The target is the lysozyme inhibitor LprI-like N-terminal domain-containing protein from Candidatus Accumulibacter.

Target sequence: MIGINGNALAPMVALIAICWLGIQENAWAANQDCTQAVSSAEMLTCANQRYEAADAELNRIYQQLASQLPQQRRGQLKAAQKAWIVFRDQNAAFVAGAAEGGTQYPILQVSELAEMTEQRTQQLQAHIQ

Starting nanobody, numbered sequentially along the chain: QVQLVQSGGGLVQAGGSLRLSCAASVRLGGIYDVGWYRQAPGKQRELVADIASGGYTDYADSGKGRFTISRDNAKNTVYLQMNRLKPEDTAVYYCHALQLGRSGGEAWGQGTQVTVSS

Modelled complex:
């Protein structure tokens, strides 16, 4: 029992405690995985992460812009955004169509959604005072 | 795919009040607008009121000061309180939701008749 009391396990106990918290070391691996993603599954995961981040930023910028506008201008912004969403989805499906039936289809689709969303944020940012 | 289920409406005398309800099938996330449009016979569907996820409310001039839109997030429900109703308010009222984001889309309620008699 004496050899278990901790010196042989001290580094492993620290790593185990970190693993029991469930968050710590995988953050490093996740960042590296996206910079070096090579499998279709890894690429799709990274494209989804990019799209999720782009969507969150666009929603933030849209709300900031809408808060500065009088009601009539908010109505115009809403109409434009509604049309843009339809275009976004149809354009991404068109781009992905080059890979119809393959594992690249969802990767191309989500990557185009992310890029269009990043561009839309820039367009709206130009109107914030 | 959001579904909107409306309740309320009916026949009321001029000067009366009605409360319309619109329940969403799922919690709306991100940036969205939920509101009410109305359509009288032979007219285009027009905005009555809406409420944004950020809390901003917009009203058409025709109901400003008489109509109040509100939201209960726990019930995924939006309400339109219509006071001092006029015969001109007679129309089919439609709930409308617009989501802006990854799950973006547009949904309409089934419509409810509001009839204001003089």
């Amino acid at each position: 029992m004496i050899g278990i009391n901790g010196n042989a396990l001290a580094p492993m106990v620290a790593l185990i405690a970190i693993c029991w918290l469930g968050i710590q070391e995988n953050a490093w691996a996740a960042n590296q995985d996206c910079t070096q993603a090579v499998s279709s599954a890894e690429m799709l995961t990274c494209a989804n992460q990019r799209y999720e981040a782009a969507d969150a930023e666009l929603n933030r910028i849209y709300q900031q812009l809408a808060s500065q506008l009088p009601q009539q201008r908010r109505g115009q912004l809403k109409a434009a955004q509604k049309a843009w969403i339809v275009f976004r989805d149809q354009n991404a499906a068109f781009v992905a169509g080059a890979a119809e039936g393959g594992t690249q289809y969802p990767i191309l689709q989500v990557s185009e959604l992310a890029e269009m969303t990043e561009q839309r944020t820039q367009q709206l940012q130009a109107h914030i005072q | 795919q959001v579904q909107l289920v409306q309740s309320g409406g009916g026949l009321v005398q001029a000067g009366g009040s009605l409360r319309l309800s619109c329940a969403a099938s799922v919690r709306l996330g991100g940036i969205y607008d939920v509101g009410w449009y109305r359509q009288a016979p032979g007219k285009q569907r027009e905005l009555v009121a809406d409420i944004a996820s950020g809390g901003y409310t917009d009203y058409a001039d025709s109901g400003k000061g008489r109509f109040t839109i509100s939201r209960d997030n726990a019930k995924n429900t939006v309400y339109l309180q219509m006071n001092r109703l006029k015969p001109e308010d007679t129309a089919v009222y439609y709930c409308h939701a617009l989501q802006l984001g990854r799950s973006g889309g547009e949904a309409w309620g089934q419509g409810t008749q509001v009839t204001v008699s003089s």

All structures and binding outcomes here are predictions, not experimental measurements.

## Design 1

With p.Arg102Tyr in CDR3, predicted affinity decreases. Arg102 lies against the target's Tyr51, Glu52 and Asp55, with a backbone hydrogen bond to Asp55; tyrosine keeps only Tyr51. This acidic patch probably suits a flexible, positive side chain better. The starting nanobody remains the parent.

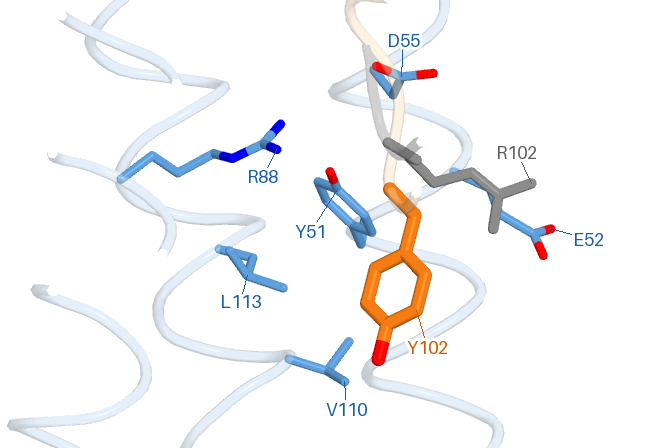
p.Arg102Tyr, with the old side chain gray, the new one orange and target residues, including Tyr51, Glu52 and Asp55, blue. The close-ups each come from a single predicted structure, whose polar contacts are dashed; some don't hold up in repeat predictions, and the text doesn't count them.

## Design 2

The combination of p.Val34Ile, p.Tyr56Asp and p.Leu100Phe ranks level with the parent and is not kept. CDR1 position 34 has no lasting target contact either way. CDR2 position 56 trades the target's Ser67 for Arg74, and CDR3 position 100 trades Tyr62, Gln81 and Ile85 for Asn59. Elsewhere, Arg102 gains the target's Gln109 and Leu113, while Leu98 loses Lys78. Gains and losses may cancel.

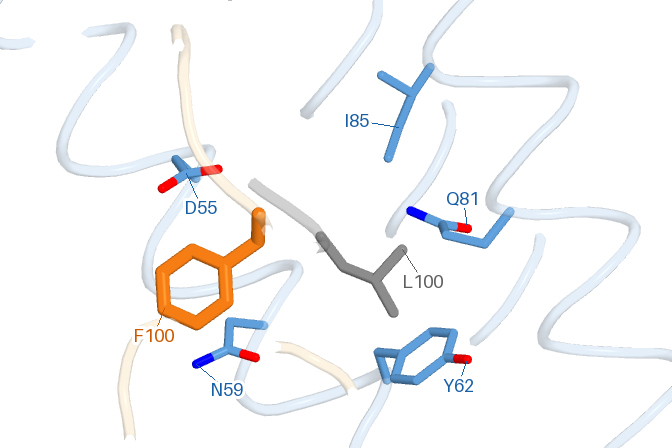
p.Leu100Phe beside the target's Asn59, Tyr62, Gln81 and Ile85.

## Design 3

The CDR1 edit p.Asp33Gly is predicted to be harmful and is dropped. Asp33 forms a salt bridge with the target's Lys78, which glycine cannot replace, and the binder's Leu98 also loses that lysine. New contacts from the binder's Tyr32 and Leu98 apparently do not compensate.

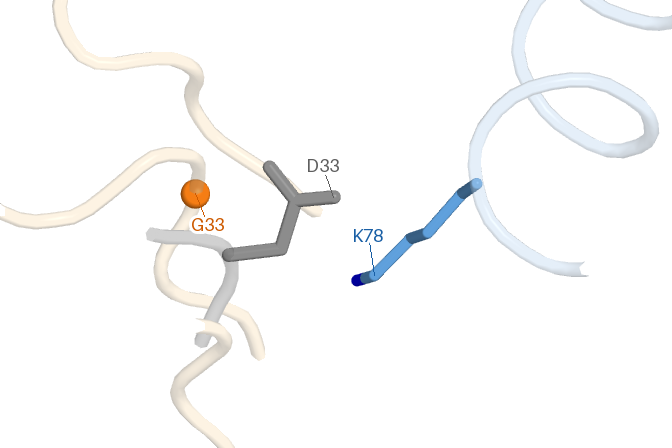
p.Asp33Gly beside the target's Lys78.

## Design 4

Together, p.Gly54Glu, p.Tyr56Trp and p.Glu106Asp score below the parent, which stays. In CDR2, Glu54 meets the target's Gln63, which glycine only grazes, and Trp56 exchanges Ser67 for Ala66 and Arg74. In CDR3, the shorter Asp106 preserves the salt bridge to the target's Lys82. These contacts do not explain the decline.

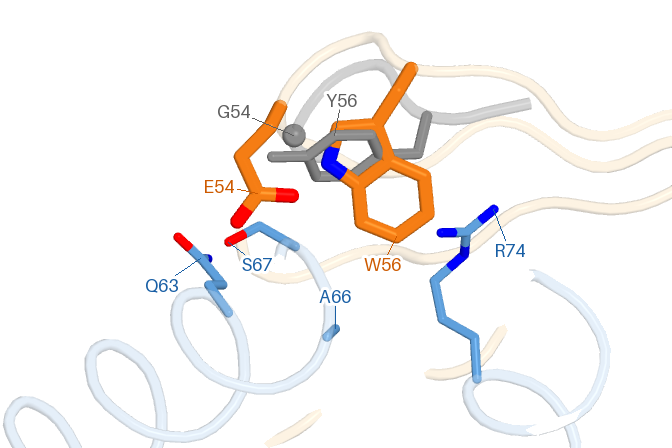
p.Tyr56Trp and p.Gly54Glu near the target's Gln63, Ala66, Ser67 and Arg74.

## Design 5

Combining p.Tyr56Arg, p.Leu98Gln and p.Leu100Ile lowers predicted affinity sharply, and the set is discarded. The complex cannot be modelled reliably. In the parent, CDR3's Leu98 rests against the target's Lys78 and Lys82, and Leu100 against Tyr62, Gln81 and Ile85. Polarity at 98, altered branching at 100 or a positive charge near the target's Arg74 could each contribute.

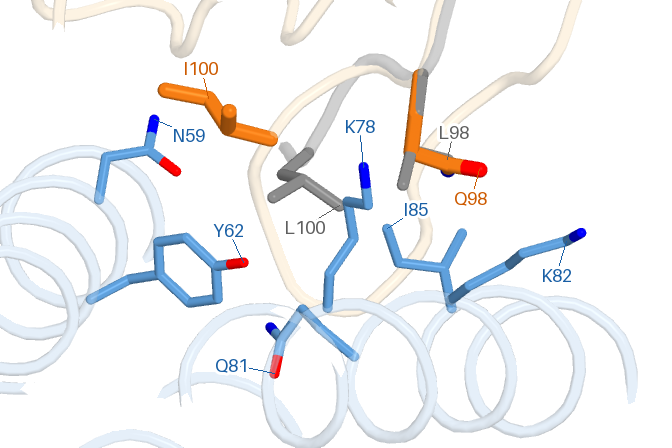
p.Leu100Ile and p.Leu98Gln overlaid on the parent's pose, near the target's Tyr62, Lys78, Lys82 and Ile85.

## Design 6

With p.Gly101Tyr, p.Arg102Lys and p.Gly104Ile, all in CDR3, predicted affinity increases, making this the new parent. Tyr101 reaches the target's Asn59 and hydrogen-bonds to Gln63. Lys102 forms a salt bridge with the target's Glu52 and takes over Gly101's backbone bond to Arg88. Ile104 covers the target's Lys82 and Ile85, adding nonpolar surface that glycine lacks. Any of these could account for the gain.

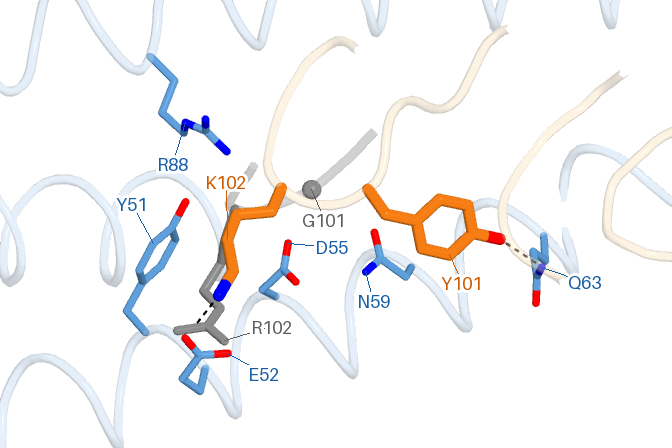
p.Arg102Lys and p.Gly101Tyr among the target's Glu52, Asp55, Asn59, Gln63 and Arg88.

## Design 7

The CDR1 edit p.Tyr32Asn ranks lower and is not retained. Tyr32 has no persistent target contact, and asparagine merely brushes the target's Tyr62 and Gln63. Further away, Lys102 loses the target's Tyr51 while Leu98 regains Lys82. The ring may support the loops indirectly, but the contacts leave the cause open.

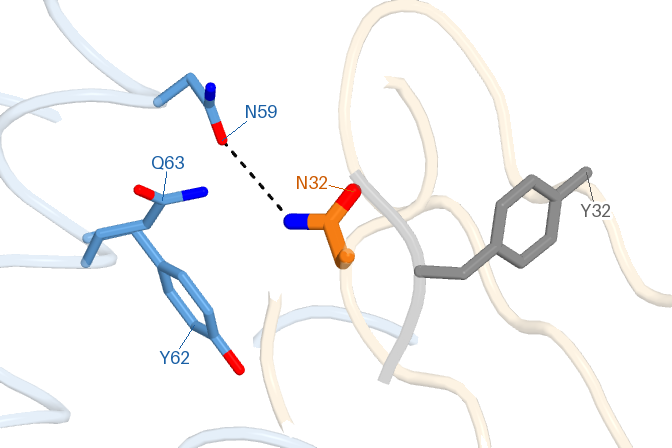
p.Tyr32Asn near the target's Asn59, Tyr62 and Gln63.

## Design 8

Predicted affinity is higher with p.Ala52Leu in CDR2, and this design becomes the parent. Alanine makes no stable contact, whereas leucine reaches the target's Ala66, Ser67 and Arg74, plausibly filling a gap with nonpolar bulk.

Neighbors adjust too. The binder's Asp50 gains a salt bridge to Arg74, and Asp33 swaps its Lys78 bridge for a hydrogen bond to Gln63. Framework Leu47 meets the target's Gln71 as Asp58 and Tyr59 lose their hold on it.

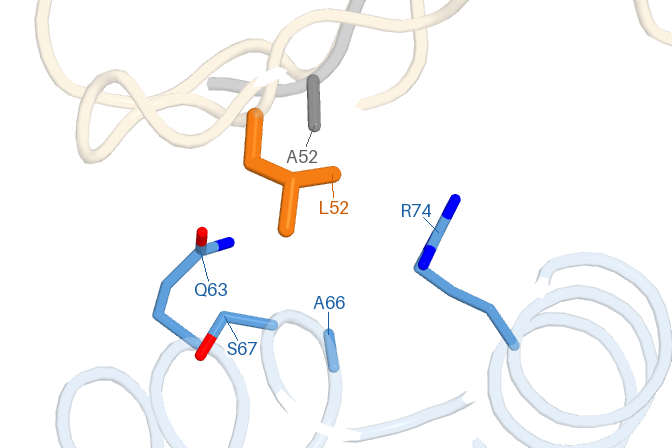
p.Ala52Leu beside the target's Ala66, Ser67 and Arg74.

## Design 9

Lengthening a CDR2 acid through p.Asp58Glu reduces predicted affinity, so Asp58 stays. Both side chains touch the target's Arg74 and form a salt bridge with it. The contacts show no cause, though the more flexible glutamate may cost more to hold in place.

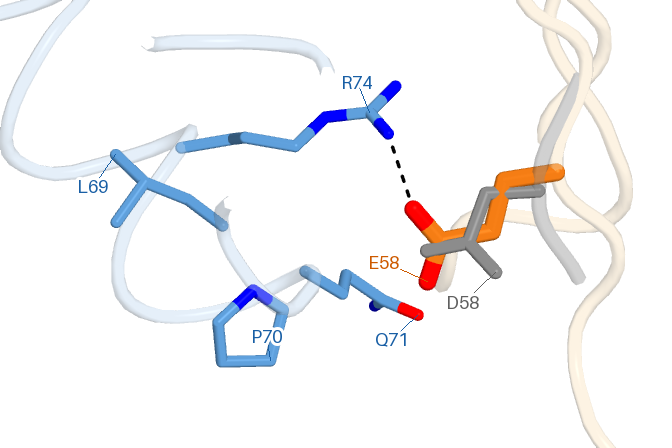
p.Asp58Glu near the target's Gln71 and Arg74.

## Design 10

The CDR2 edit p.Tyr59His is predicted to be harmless but brings no gain, leaving the parent unchanged. Either ring only skims the target's Gln71, consistent with a peripheral position.

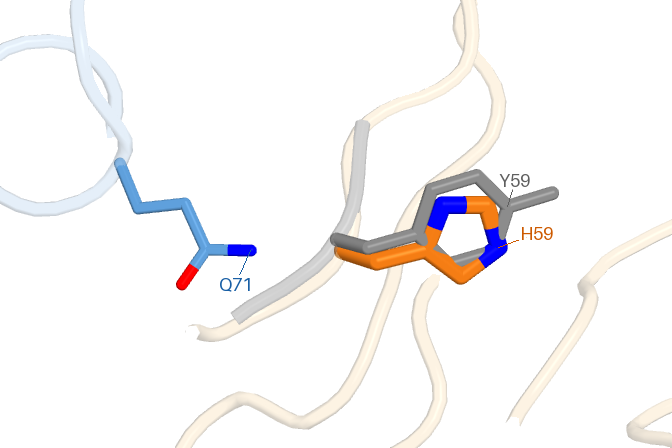
p.Tyr59His beside the target's Gln71.

## Design 11

Reverting with p.Leu52Ala, p.Tyr101Gly and p.Lys102Arg scores far below the parent, which is retained. Ala52 gives up the target's Ala66, Ser67 and Arg74, and the binder's Asp50 loses its Arg74 bridge. Gly101 exchanges contact with the target's Asn59 for a backbone bond to Arg88. Arg102 reproduces lysine's contacts, including the Glu52 bridge. Given design 8, losing Leu52 probably explains part of the fall.

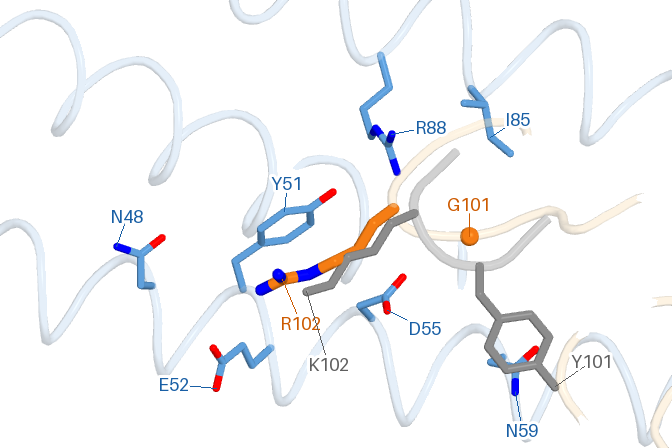
p.Lys102Arg and p.Tyr101Gly near the target's Glu52, Asp55, Asn59 and Arg88.

## Design 12

On its own, p.Leu100Phe is predicted to be helpful and is carried forward as the new parent. Phenylalanine keeps leucine's contacts with the target's Tyr62, Gln81 and Ile85, adds Lys78 and Lys82, and makes a backbone hydrogen bond to Asn59. The broad ring likely covers this helical surface more fully. It sits differently in design 2, suggesting that its value depends on the surrounding binder residues.

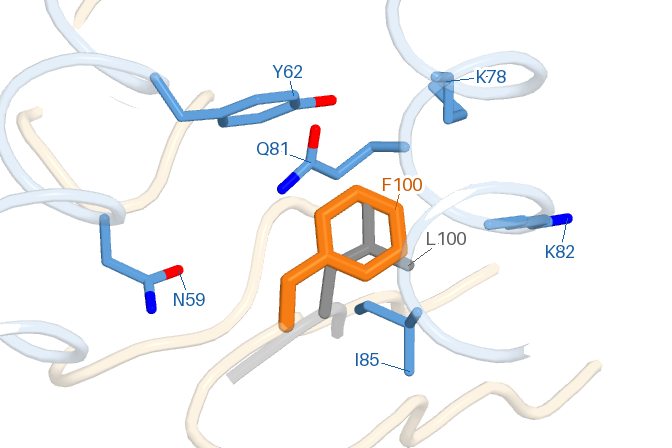
p.Leu100Phe among the target's Asn59, Tyr62, Lys78, Gln81, Lys82 and Ile85.

## Design 13

After p.Lys102Pro, predicted affinity decreases steeply, so lysine stays. No dependable binding arrangement emerges. The parent's Lys102 makes a salt bridge with the target's Glu52 and backbone hydrogen bonds with Tyr51, Asp55 and Arg88. Proline lacks both the charge and a backbone NH, and its rigid ring may distort CDR3.

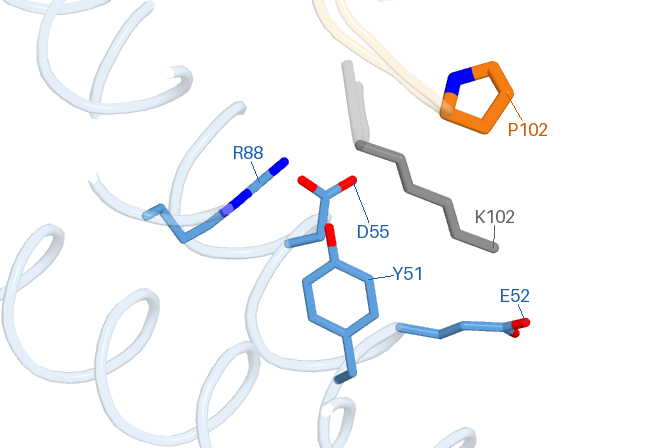
p.Lys102Pro overlaid on the parent's pose, near the target's Tyr51, Glu52, Asp55 and Arg88.

## Design 14

With p.Tyr59Ser, predicted affinity is essentially unchanged, and the edit is not adopted. Serine, like tyrosine, hardly reaches the target's Gln71. The binder's Ser53 gains a backbone bond to Gln63, while Asp58 loosens against Arg74 but keeps its salt bridge. Position 59 does not seem to need a ring.

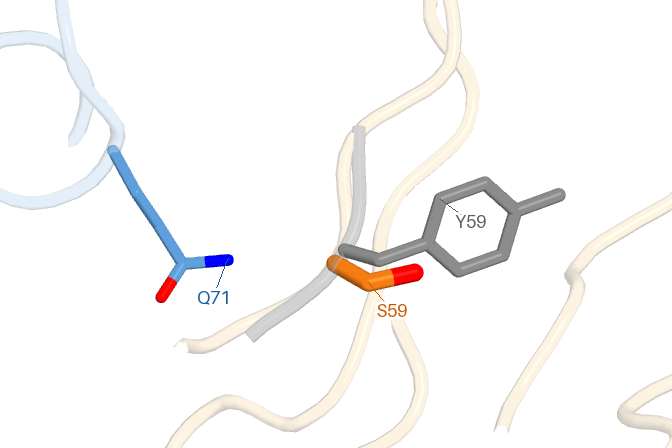
p.Tyr59Ser beside the target's Gln71.

## Design 15

The trio p.Leu52Gln, p.Tyr59Asn and p.Phe100Asn ranks much lower and is set aside. Its placement on the target is too uncertain to assign contacts. Polar amides replace the leucine facing the target's Ala66 and Ser67 and the ring facing Tyr62 and Ile85. Since position 59 tolerates other edits, those nonpolar losses are the likelier causes, though neither is tested alone.

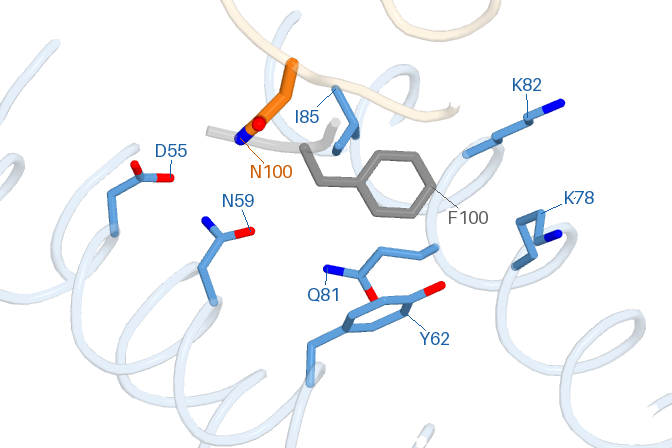
p.Phe100Asn overlaid on the parent's pose, near the target's Tyr62, Gln81 and Ile85.

## Final design

Design 12 is the best overall, with a confidently modelled interface and predicted affinity far above the start. It carries p.Ala52Leu, p.Leu100Phe, p.Gly101Tyr, p.Arg102Lys and p.Gly104Ile.

Final sequence: QVQLVQSGGGLVQAGGSLRLSCAASVRLGGIYDVGWYRQAPGKQRELVADILSGGYTDYADSGKGRFTISRDNAKNTVYLQMNRLKPEDTAVYYCHALQFYKSIGEAWGQGTQVTVSS

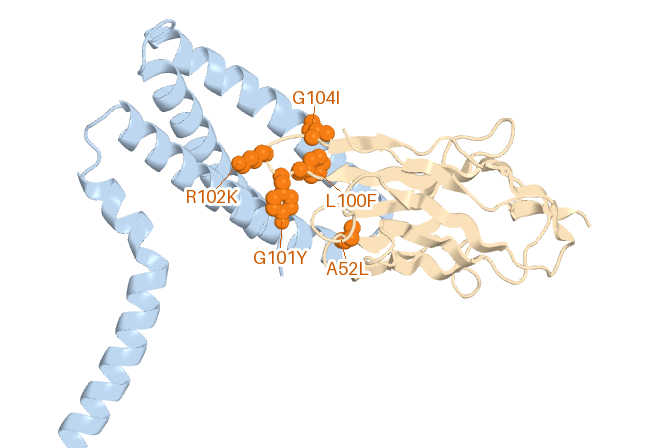
The final complex, with the target pale blue, the binder pale orange and side chains that differ from the start as orange spheres.

The predictions favor nonpolar bulk against the target's helices: leucine at binder position 52, facing Ala66, Ser67 and Arg74, and phenylalanine at 100, spanning Tyr62, Lys78, Gln81, Lys82 and Ile85. The binder's Leu98 and Ile104 extend this surface, though neither is tested alone. Tyr101 arrives within a favorable set but has no clear final contact.

Around these, the predictions favor complementary charges: a positive residue at binder position 102 for the target's Glu52 and Asp55, aspartates at 50 and 58 for Arg74, and an acid at 106 for Lys82. They disfavor tyrosine or proline at binder position 102, glycine at 33, asparagine at 32, glutamate at 58 and, less certainly, polar replacements at 52, 98 and 100. Binder position 59 leaves room for variation.